# Side-chain requirements of a minibinder against an Lrp/AsnC family regulator

The target was a transcriptional regulator of the Lrp/AsnC family, possibly a single domain of it. The site comprised one face of a helix, neighbouring strands and their adjoining loops, and the binder was a 92-residue protein that approached it with two helices. All structures and outcomes described here were computed, and none was measured in a laboratory.

Target sequence: MISGTLDDIDREILAALTADARVPLVAIAARVHLSRNAVKQRMERMERDGVIAGYTVVPGAAAARGVTAIVMVYRSDRMRDDRVIATLRGIPEVVRCDVLSGEYDLFVTLHAATMDRIGQIWEQVAAIPGVADTVTAVSLTRAIDRS

Starting binder sequence: SKEKEARKKELRAELAVLEKEREGYKQFLHPHNKKVVPIQKKMVEALGDKKELAKLQKEINEIEAVKAKPRAEMKKVFAKIRAIWNQLDALS

Computed backbone of the complex, before any changes:
């Protein structure tokens, strides 16, 4: 299913939902020239098949309190890199971990309620045996955000 | 072969020495990395105060300057460790 193909109608439904998850079924149905029930069945299939993993909210500035920090991680041993990522996966405040090409190999984005919590998470990360060094930065402002 | 196993033994001995050297750099760098966190807490508390933020950034820069040479040497150790692992893989 996923490895086979999403057809053009599935992709249009996904695009509409990505732009506005609250878009009414009737609006999608009109756009793709199907009945509401046909659109609903396609959405339910995509949810069952994992094409749509779920729905979430993007908090606005007034609701999005907290501190965003970045930890660049230099792992000392390629044999241990799965263990560093496995530990990070267990920390809810880790919102993204990118494996990078080049000299530093992990770019970890944290979002937490307080800088004290960021510090606690940093201590946890720094203690992981495969972590040789870190560079930590705190986000002071998000000058551009095109999420 | 006996030559292959002798080479692997040499590489593993060299690796053990380098891993100890790496750990020494980690132990040196860790307290300096730890000093940065409370300064960053002050920066979060001082958002909007450009003078205070500049002062706090200078404090971070001083810590990073102390770390620069040990960090560069540690990266050379990592390159050597990586090269040894590649050689061990080729002998497997």
């Amino acid at each position: 299913m996923i490895s086979g193909t999403l057809d053009d109608i599935d992709r249009e439904i996904l695009a509409a939902l990505t732009a506005d998850a609250r878009v009414p079924l009737v609006a999608i149905a009109a756009r793709v020239h199907l009945s509401r029930n046909a659109v609903k069945q396609r959405m339910e299939r995509m949810e069952r098949d994992g094409v749509i993993a779920g729905y979430t909210v993007v908090p606005g500035a007034a609701a999005a309190r907290g501190v965003t920090a970045i930890v660049m991680v230099y792992r000392s041993d390629r044999m241990r890199d799965d263990r560093v990522i496995a530990t990070l996966r267990g920390i809810p405040e880790v919102v993204r971990c990118d494996v990078l090409s080049g000299e530093y190999d992990l770019f970890v984005t944290l979002h937490a309620a307080t800088m004290d919590r960021i510090g606690q998470i940093w201590e946890q990360v720094a203690a992981i045996p495969g972590v040789a060094d870190t560079v930590t930065a705190v986000s002071l402002t998000r000058a551009i955000d095109r999420s | 072969s006996k030559e292959k196993e002798a080479r692997k033994k040499e590489l593993r001995a060299e690796l053990a020495v380098l891993e100890k050297e790496r750990e020494g750099y980690k132990q040196f760098l860790h307290p300096h990395n730890k000093k940065v966190v409370p300064i960053q807490k002050k920066m979060v508390e001082a958002l909007g105060d450009k003078k205070e933020l500049a002062k706090l950034q200078k404090e971070i820069n001083e810590i990073e300057a102390v770390k620069a040479k040990p960090r560069a040497e540690m990266k050379k150790v990592f390159a050597k460790i990586r090269a040894i692992w590649n050689q061990l893989d080729a002998l497997s």

Initially, the binder's first helix ran past the target's helical residues Met115, Asp116, Trp122 and Glu123, and along its strand from Ala132 to Val138. The second helix reached target Tyr74, Ser76, Glu103 and Asp133. All mutations were made in the binder. Each mutant was compared with the reference, meaning the best design so far, beginning with the starting sequence.

## 1. H30E, V37N and F78Y

H30E, V37N and F78Y together weakened predicted affinity. In the binder's first helix, Glu30 lost the histidine's contact with target Trp122, although Asn37 still touched that ring. In the second, Tyr78 exchanged packing against target Tyr74, Ser76 and Ala132 for hydrogen bonds to Asp105 and the Arg75 backbone. These bonds may not have compensated for the poorer covering of Trp122.

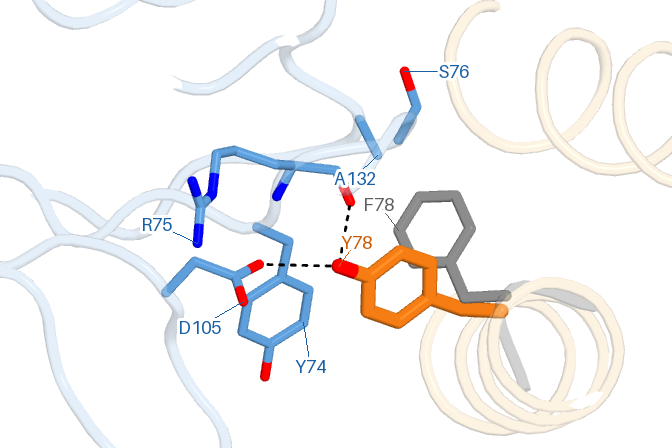
F78Y near target Tyr74, Arg75, Ser76, Asp105 and Ala132, with the old side chain gray, the new one orange and target residues blue. In every panel, a dashed line is a polar contact in that particular model; the discussion ignores those that don't recur across predictions.

## 2. K34E, M43F and R71K

When K34E, M43F and R71K were introduced, predicted binding declined sharply. The original residues had respectively paired with target Glu123, touched Leu140 and paired with Asp133. The mutant could not be placed reliably, so its contacts were unknown, though repulsion between binder Glu34 and target Glu123 was a plausible contributor.

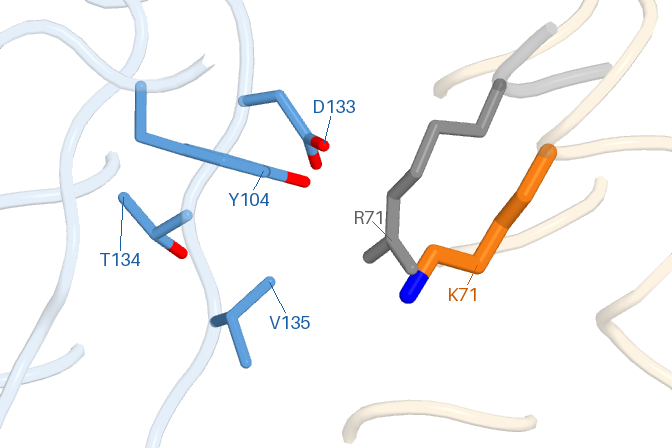
R71K near target Tyr104, Asp133, Thr134 and Val135.

## 3. N33L, K34M and Q40I

Relative to the reference, N33L, K34M and Q40I lowered predicted affinity. These first-helix mutations removed a hydrogen bond to target Asp133, the salt bridge to Glu123 and a hydrogen bond to the Thr136 backbone. Binder Ile40 found target Met115 and Trp122, but the binder shifted, and added hydrophobicity apparently failed to replace the polar anchors.

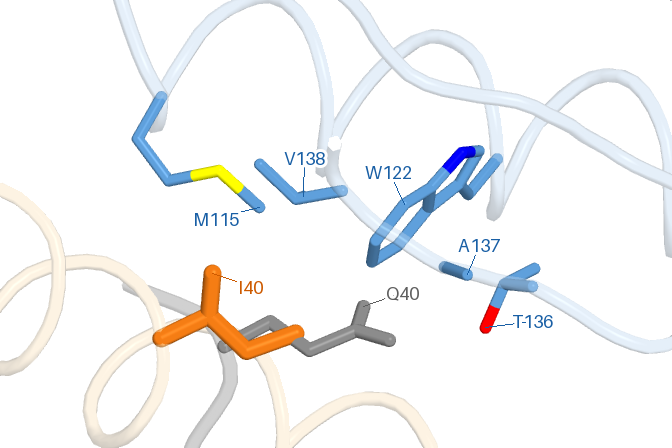
Q40I near target Met115, Trp122, Thr136, Ala137 and Val138.

## 4. K34Y, R71Y and D89E

The mutant carrying K34Y, R71Y and D89E was predicted to be affinity-reducing. The tyrosines hydrogen-bonded to target Glu123 and Asp133, where lysine and arginine had formed salt bridges. Binder Glu89 gained a bridge to target Arg80, but the result suggested that the two acids preferred charged partners to neutral donors.

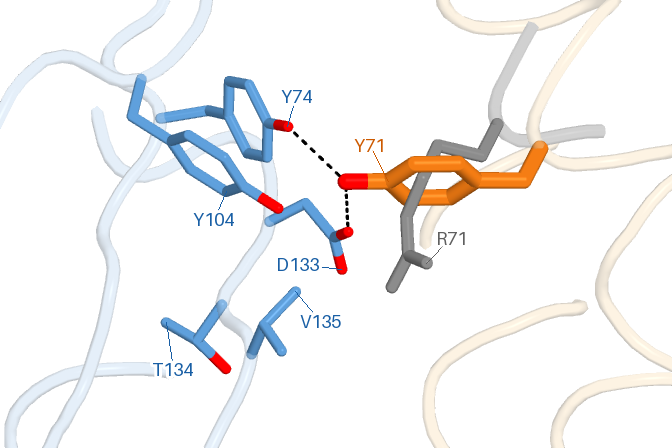
R71Y near target Tyr74, Tyr104, Asp133, Thr134 and Val135.

## 5. R22T, L47W and F78Q

The computed verdict on R22T, L47W and F78Q was essentially unchanged binding, and the reference was retained. Binder Thr22 lost the arginine's hydrogen bond to target Ser76, while Gln78 supplied one and preserved the phenylalanine's contacts. Trp47, in the binder's loop, touched target Thr141 as well as Leu140. Gains and losses may have cancelled.

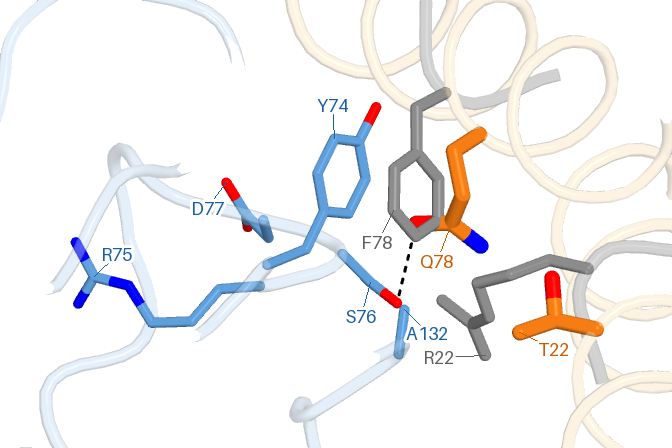
F78Q and R22T near target Tyr74, Arg75, Ser76, Asp77 and Ala132.

## 6. V37F, W85Q and N86D

V37F, W85Q and N86D together improved predicted affinity, and this mutant became the reference. Binder Val37 had reached only target Trp122, whereas Phe37 also contacted Met115, Ile118, Gly119 and Thr136. The absence of a side chain at Gly119 probably left a hollow that suited the ring. In the binder's second helix, Gln85 remained marginal and Asp86 gained a salt bridge to target Arg80, so the benefit could not be assigned to phenylalanine alone.

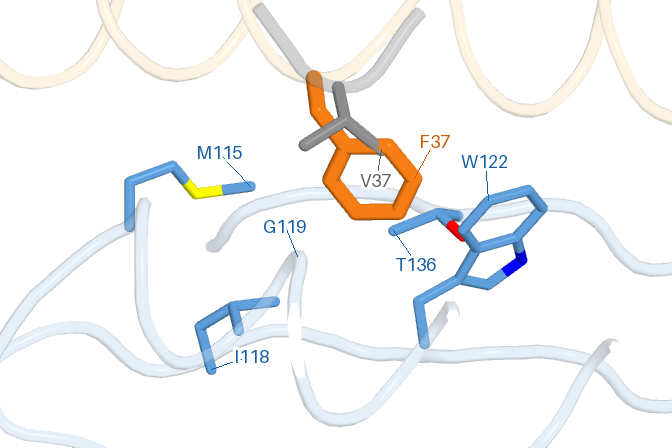
V37F near target Met115, Ile118, Gly119, Trp122 and Thr136.

## 7. K26E, K41N and L47R

When K26E, K41N and L47R entered the new reference, predicted binding declined. Binder Glu26 could not replace the lysine's hydrogen bond to the target Val131 backbone, and Asn41 lost the salt bridge to Asp116. Binder Arg47 still touched target Leu140, leaving the two lysine replacements as the likelier causes.

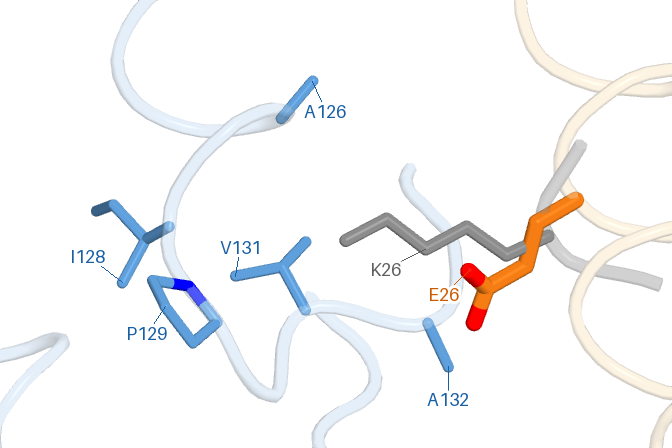
K26E near target Ala126, Ile128, Pro129, Val131 and Ala132.

## 8. N33Y, R71Y and D86E

Against the reference, N33Y, R71Y and D86E lowered predicted affinity. Target Asp133 lost its hydrogen bond from binder position 33 and its salt bridge from position 71, although Tyr71 hydrogen-bonded to it and to target Tyr104. Binder Glu86 did not maintain the bridge to target Arg80. The binder also shifted, perhaps to accommodate two bulky rings.

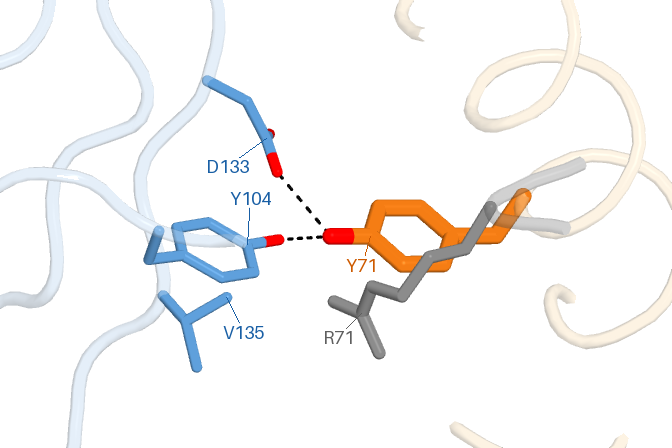
R71Y near target Tyr104, Asp133 and Val135, with the old binder superimposed on the new pose.

## 9. F37Y, L47R and K75G

The combination F37Y, L47R and K75G was predicted to be strongly affinity-reducing. Binder Tyr37 hydrogen-bonded to target Asp116 and the nearby backbone but left Ile118, Trp122 and Thr136, as though its hydroxyl had drawn the ring out of the hollow. Binder Arg47 kept its contact with target Leu140. Gly75 forfeited the salt bridge to target Glu103 and may have destabilized the binder's second helix.

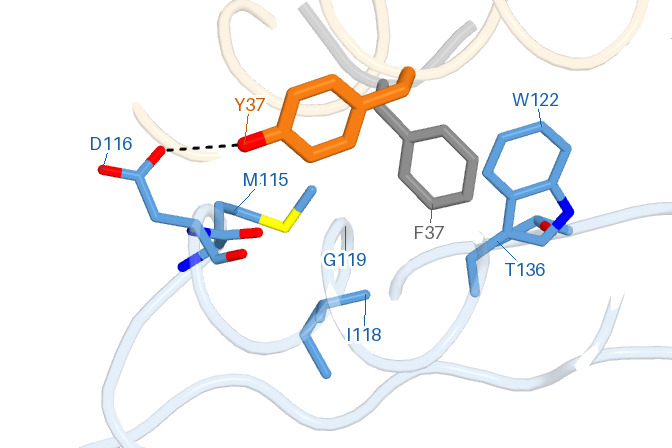
F37Y near target Met115, Asp116, Ile118, Gly119, Trp122 and Thr136.

## 10. K26E, V36A and R71N

The computed verdict on K26E, V36A and R71N was reduced binding. Binder Glu26 again lacked the hydrogen bond to target Val131, and the short, neutral Asn71 only grazed Asp133. Since binder Val36 had scarcely reached target Thr136, losing the two basic residues probably mattered more.

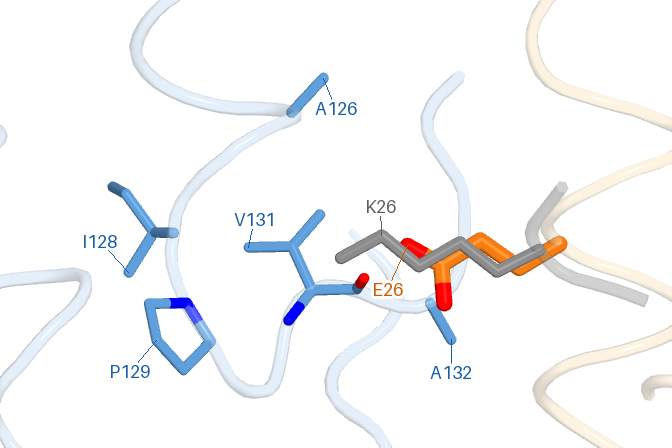
K26E near target Ala126, Ile128, Pro129, Val131 and Ala132.

## 11. R22K, F37W, L47F and E64D

R22K, F37W, L47F and E64D jointly weakened predicted affinity. Binder Lys22 gained a hydrogen bond to target Ser76, Phe47 added contact with Thr141, and Asp64 lost only a faint contact with Val135. Binder Trp37, however, retained just Gly119 and Trp122 of the phenylalanine's target partners, suggesting a poorer fit in this mutant.

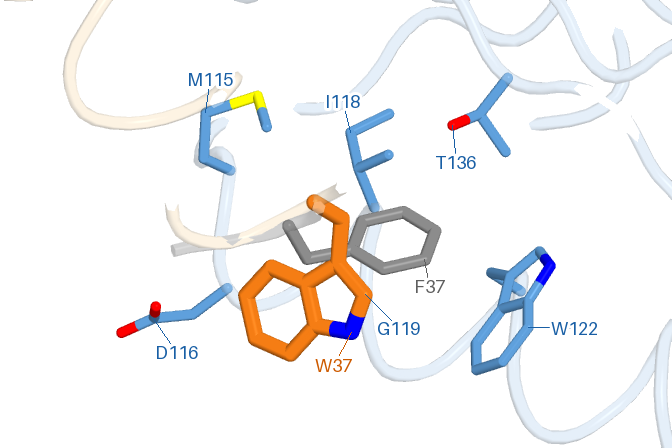
F37W near target Met115, Asp116, Ile118, Gly119, Trp122 and Thr136.

## 12. K26R, Q40E and M74E

With K26R, Q40E and M74E introduced, predicted binding fell steeply. Binder Arg26 still hydrogen-bonded to the target backbone. Glu40 lost the bond to target Thr136 and placed a charge among Met115, Ala137 and Val138, while Glu74 gave up the methionine's packing against target Ala132 and Asp133. Both carboxylates were probably costly, one in nonpolar surroundings and the other near an acid.

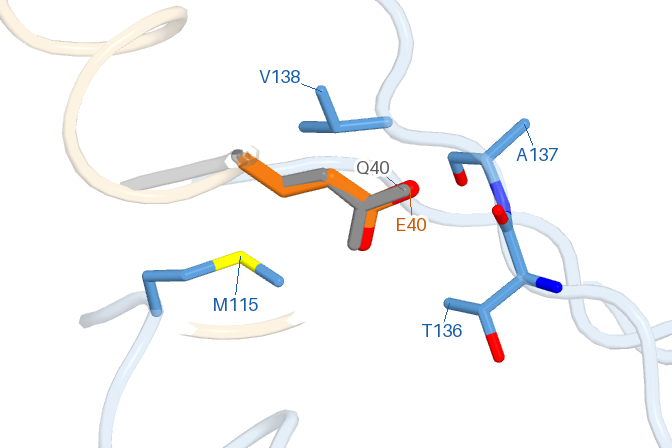
Q40E near target Met115, Thr136, Ala137 and Val138.

## 13. F37N, M74K and D89E

Compared with the reference, F37N, M74K and D89E greatly lowered predicted affinity. Binder Asn37 touched only target Trp122, and Glu89 lost the bridge that Asp89 made to target Arg80 in this reference. Binder Lys74 gained a salt bridge to target Asp133, but the pose moved, and the new pair apparently could not offset the vacated hollow.

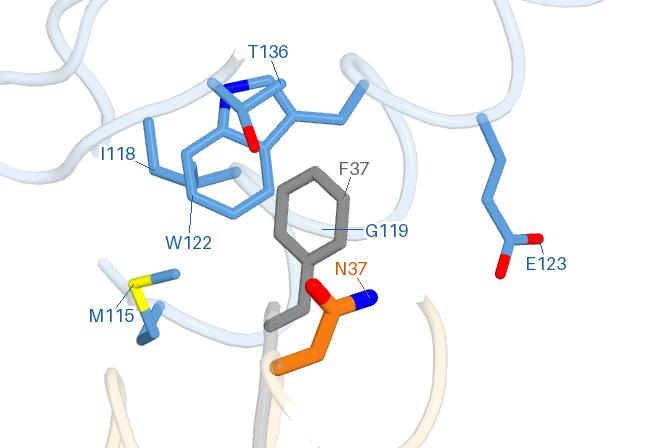
F37N near target Met115, Ile118, Gly119, Trp122, Glu123 and Thr136.

## 14. F37W, Q40V and K41M

The mutant combining F37W, Q40V and K41M was predicted to be strongly affinity-reducing. Here binder Trp37 retained all the phenylalanine's partners, so the indole could enter the hollow, perhaps helped by its smaller neighbour. Val40, however, no longer reached target Thr136, and Met41 lost the salt bridge to Asp116, offering likelier explanations.

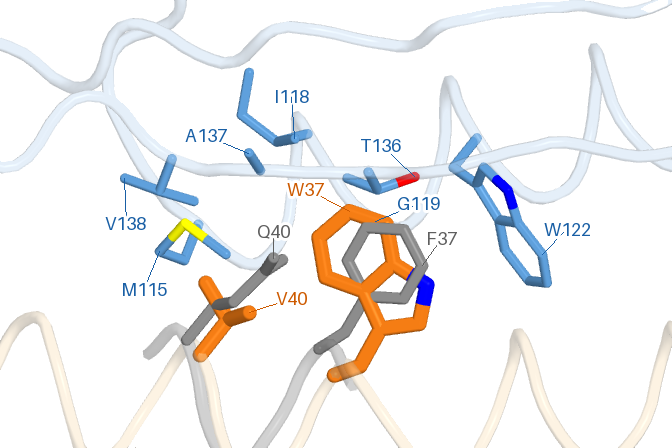
F37W and Q40V near target Met115, Ile118, Gly119, Trp122, Thr136, Ala137 and Val138.

## 15. F37V, M74Q, Q85W and D86N

The computed verdict on F37V, M74Q, Q85W and D86N was reduced binding. This mutant amounted to the starting design plus M74Q. Binder Val37 again reached only target Trp122, and Asn86 lost the bridge to Arg80. New hydrogen bonds from binder Gln74 to the target Ala132 backbone and from Trp85 to Asp77 seemingly did not compensate.

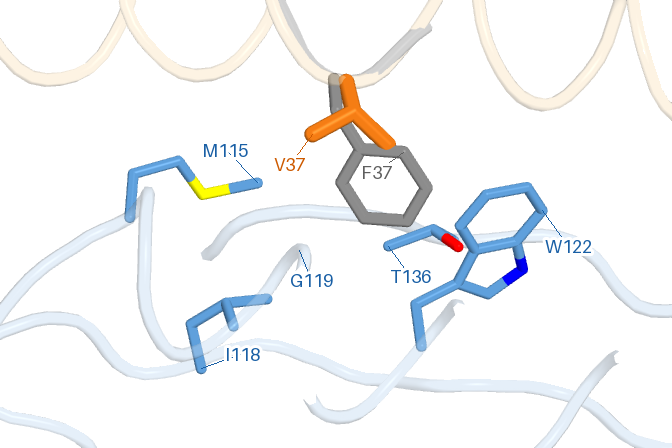
F37V near target Met115, Ile118, Gly119, Trp122 and Thr136.

## 16. N33Y, M43I and M74V

N33Y, M43I and M74V markedly weakened predicted affinity. Binder Tyr33 left target Trp122 and Asp133 for Glu123 and Ala126, while binder His30 and Lys34 also disengaged from Trp122. The shorter, branched Ile43 and Val74 hardly reached target Leu140 and Ala132, respectively, suggesting that the length of the methionines had been useful.

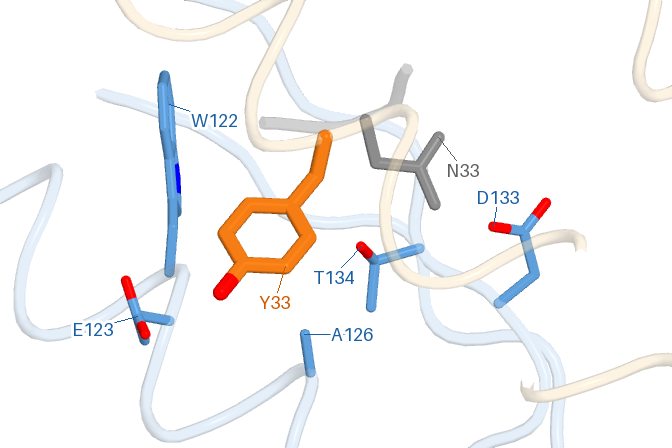
N33Y near target Trp122, Glu123, Ala126, Asp133 and Thr134.

## 17. L29F, N33M and Q40R

On introduction of L29F, N33M and Q40R, predicted binding declined sharply. Binder Phe29 touched target Asp133 as leucine had, but Met33 lost the hydrogen bond to it. Arg40 kept the bond to the target Thr136 backbone while moving from Met115 toward Trp122. Binder Phe37 lost target Ile118 and Thr136, possibly crowded by its larger neighbours.

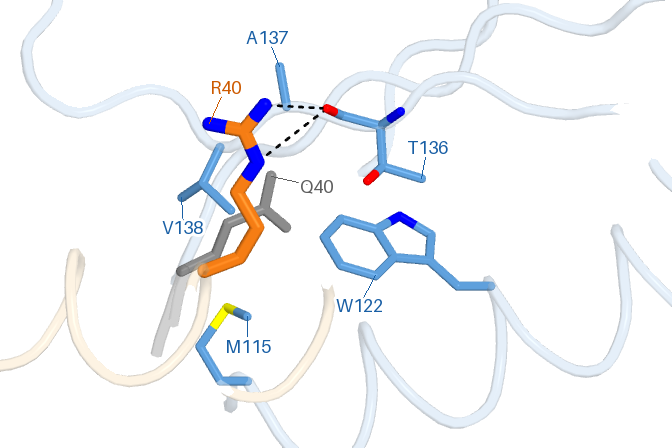
Q40R near target Met115, Trp122, Thr136, Ala137 and Val138.

## 18. R22S, Q40L, L47K and F78L

With the reference as baseline, R22S, Q40L, L47K and F78L raised predicted affinity, and all four were carried forward. Binder Leu40 surrendered the backbone hydrogen bond but still lay against target Met115, Thr136 and Val138, a largely nonpolar patch that plausibly suited it. Binder Ser22 left target Ser76, Lys47 only brushed Leu140, and Leu78 kept Ser76 but lost Ala132. Meanwhile, binder Arg71 and Lys75 gained contact with target Tyr74. No mutation's contribution was isolated.

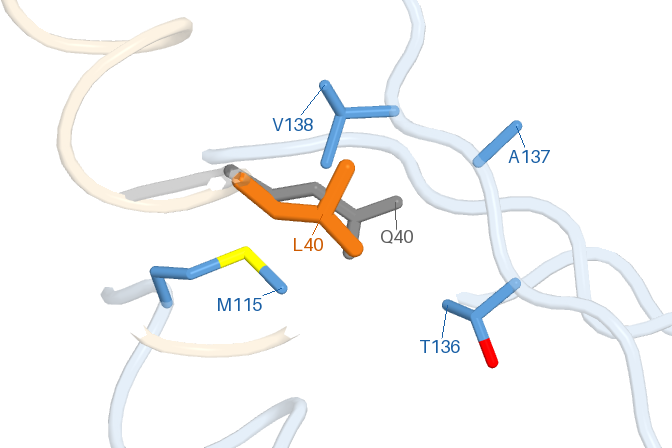
Q40L near target Met115, Thr136, Ala137 and Val138.

## 19. K26G, N33H, L40Q and Q85K

The mutant bearing K26G, N33H, L40Q and Q85K was predicted to be affinity-reducing. Binder His33 preserved the asparagine's interactions, Gln40 recovered the hydrogen bond to target Thr136, and Lys85 gained a salt bridge to Asp77. Binder Gly26, however, lost target Val131 and Ala132, and Phe37 lost Ile118. The missing lysine, a more flexible helix and the removal of leucine could all have contributed.

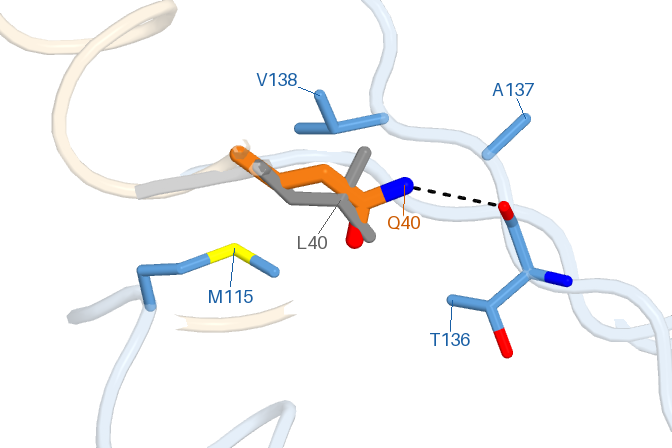
L40Q near target Met115, Thr136, Ala137 and Val138.

## The best design and the preferences of the target

Mutant 18 was the best design, carrying R22S, V37F, Q40L, L47K, F78L, W85Q and N86D. It was predicted to bind far better than the starting design, and its interface was modelled with confidence.

Final binder sequence: SKEKEARKKELRAELAVLEKESEGYKQFLHPHNKKVFPILKKMVEAKGDKKELAKLQKEINEIEAVKAKPRAEMKKVLAKIRAIQDQLDALS

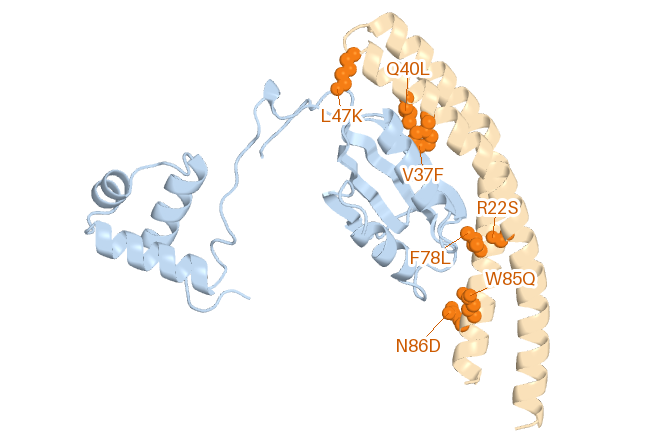
The final complex, with the target pale blue, the binder pale orange and side chains differing from the start shown as orange spheres.

Because mutations were always combined, preferences at individual positions remained inferences. The predictions favored a hydrophobic centre, with binder Phe37 in the hollow between target Met115, Ile118, Gly119, Trp122 and Thr136, and Leu40 beside it. Binder Met43, Val44 and Leu53 extended this surface toward target Val138 and Leu140, while Met74 covered Ala132.

Around that centre, the predictions favored basic residues facing the target's acids: binder Lys34 with Glu123, Lys41 with Asp116, Arg71 with Asp133 and Lys75 with Glu103. They also favored a compact hydrogen-bonding residue at binder position 33, a donor such as Lys26 for the target Val131 backbone, and an aspartate near target Arg80, supplied by Asp89 in the final model. Binder positions 22, 47 and 78 appeared more tolerant.

The predictions disfavored mutants with small or polar residues at binder position 37, and tryptophan there brought no evident advantage. They likewise disfavored those with charged or β-branched residues at 40, bulky residues at 33, replacements for Met74, or loss of the basic residues. Additional hydrogen bonds or salt bridges did not rescue mutants that had disturbed the centre.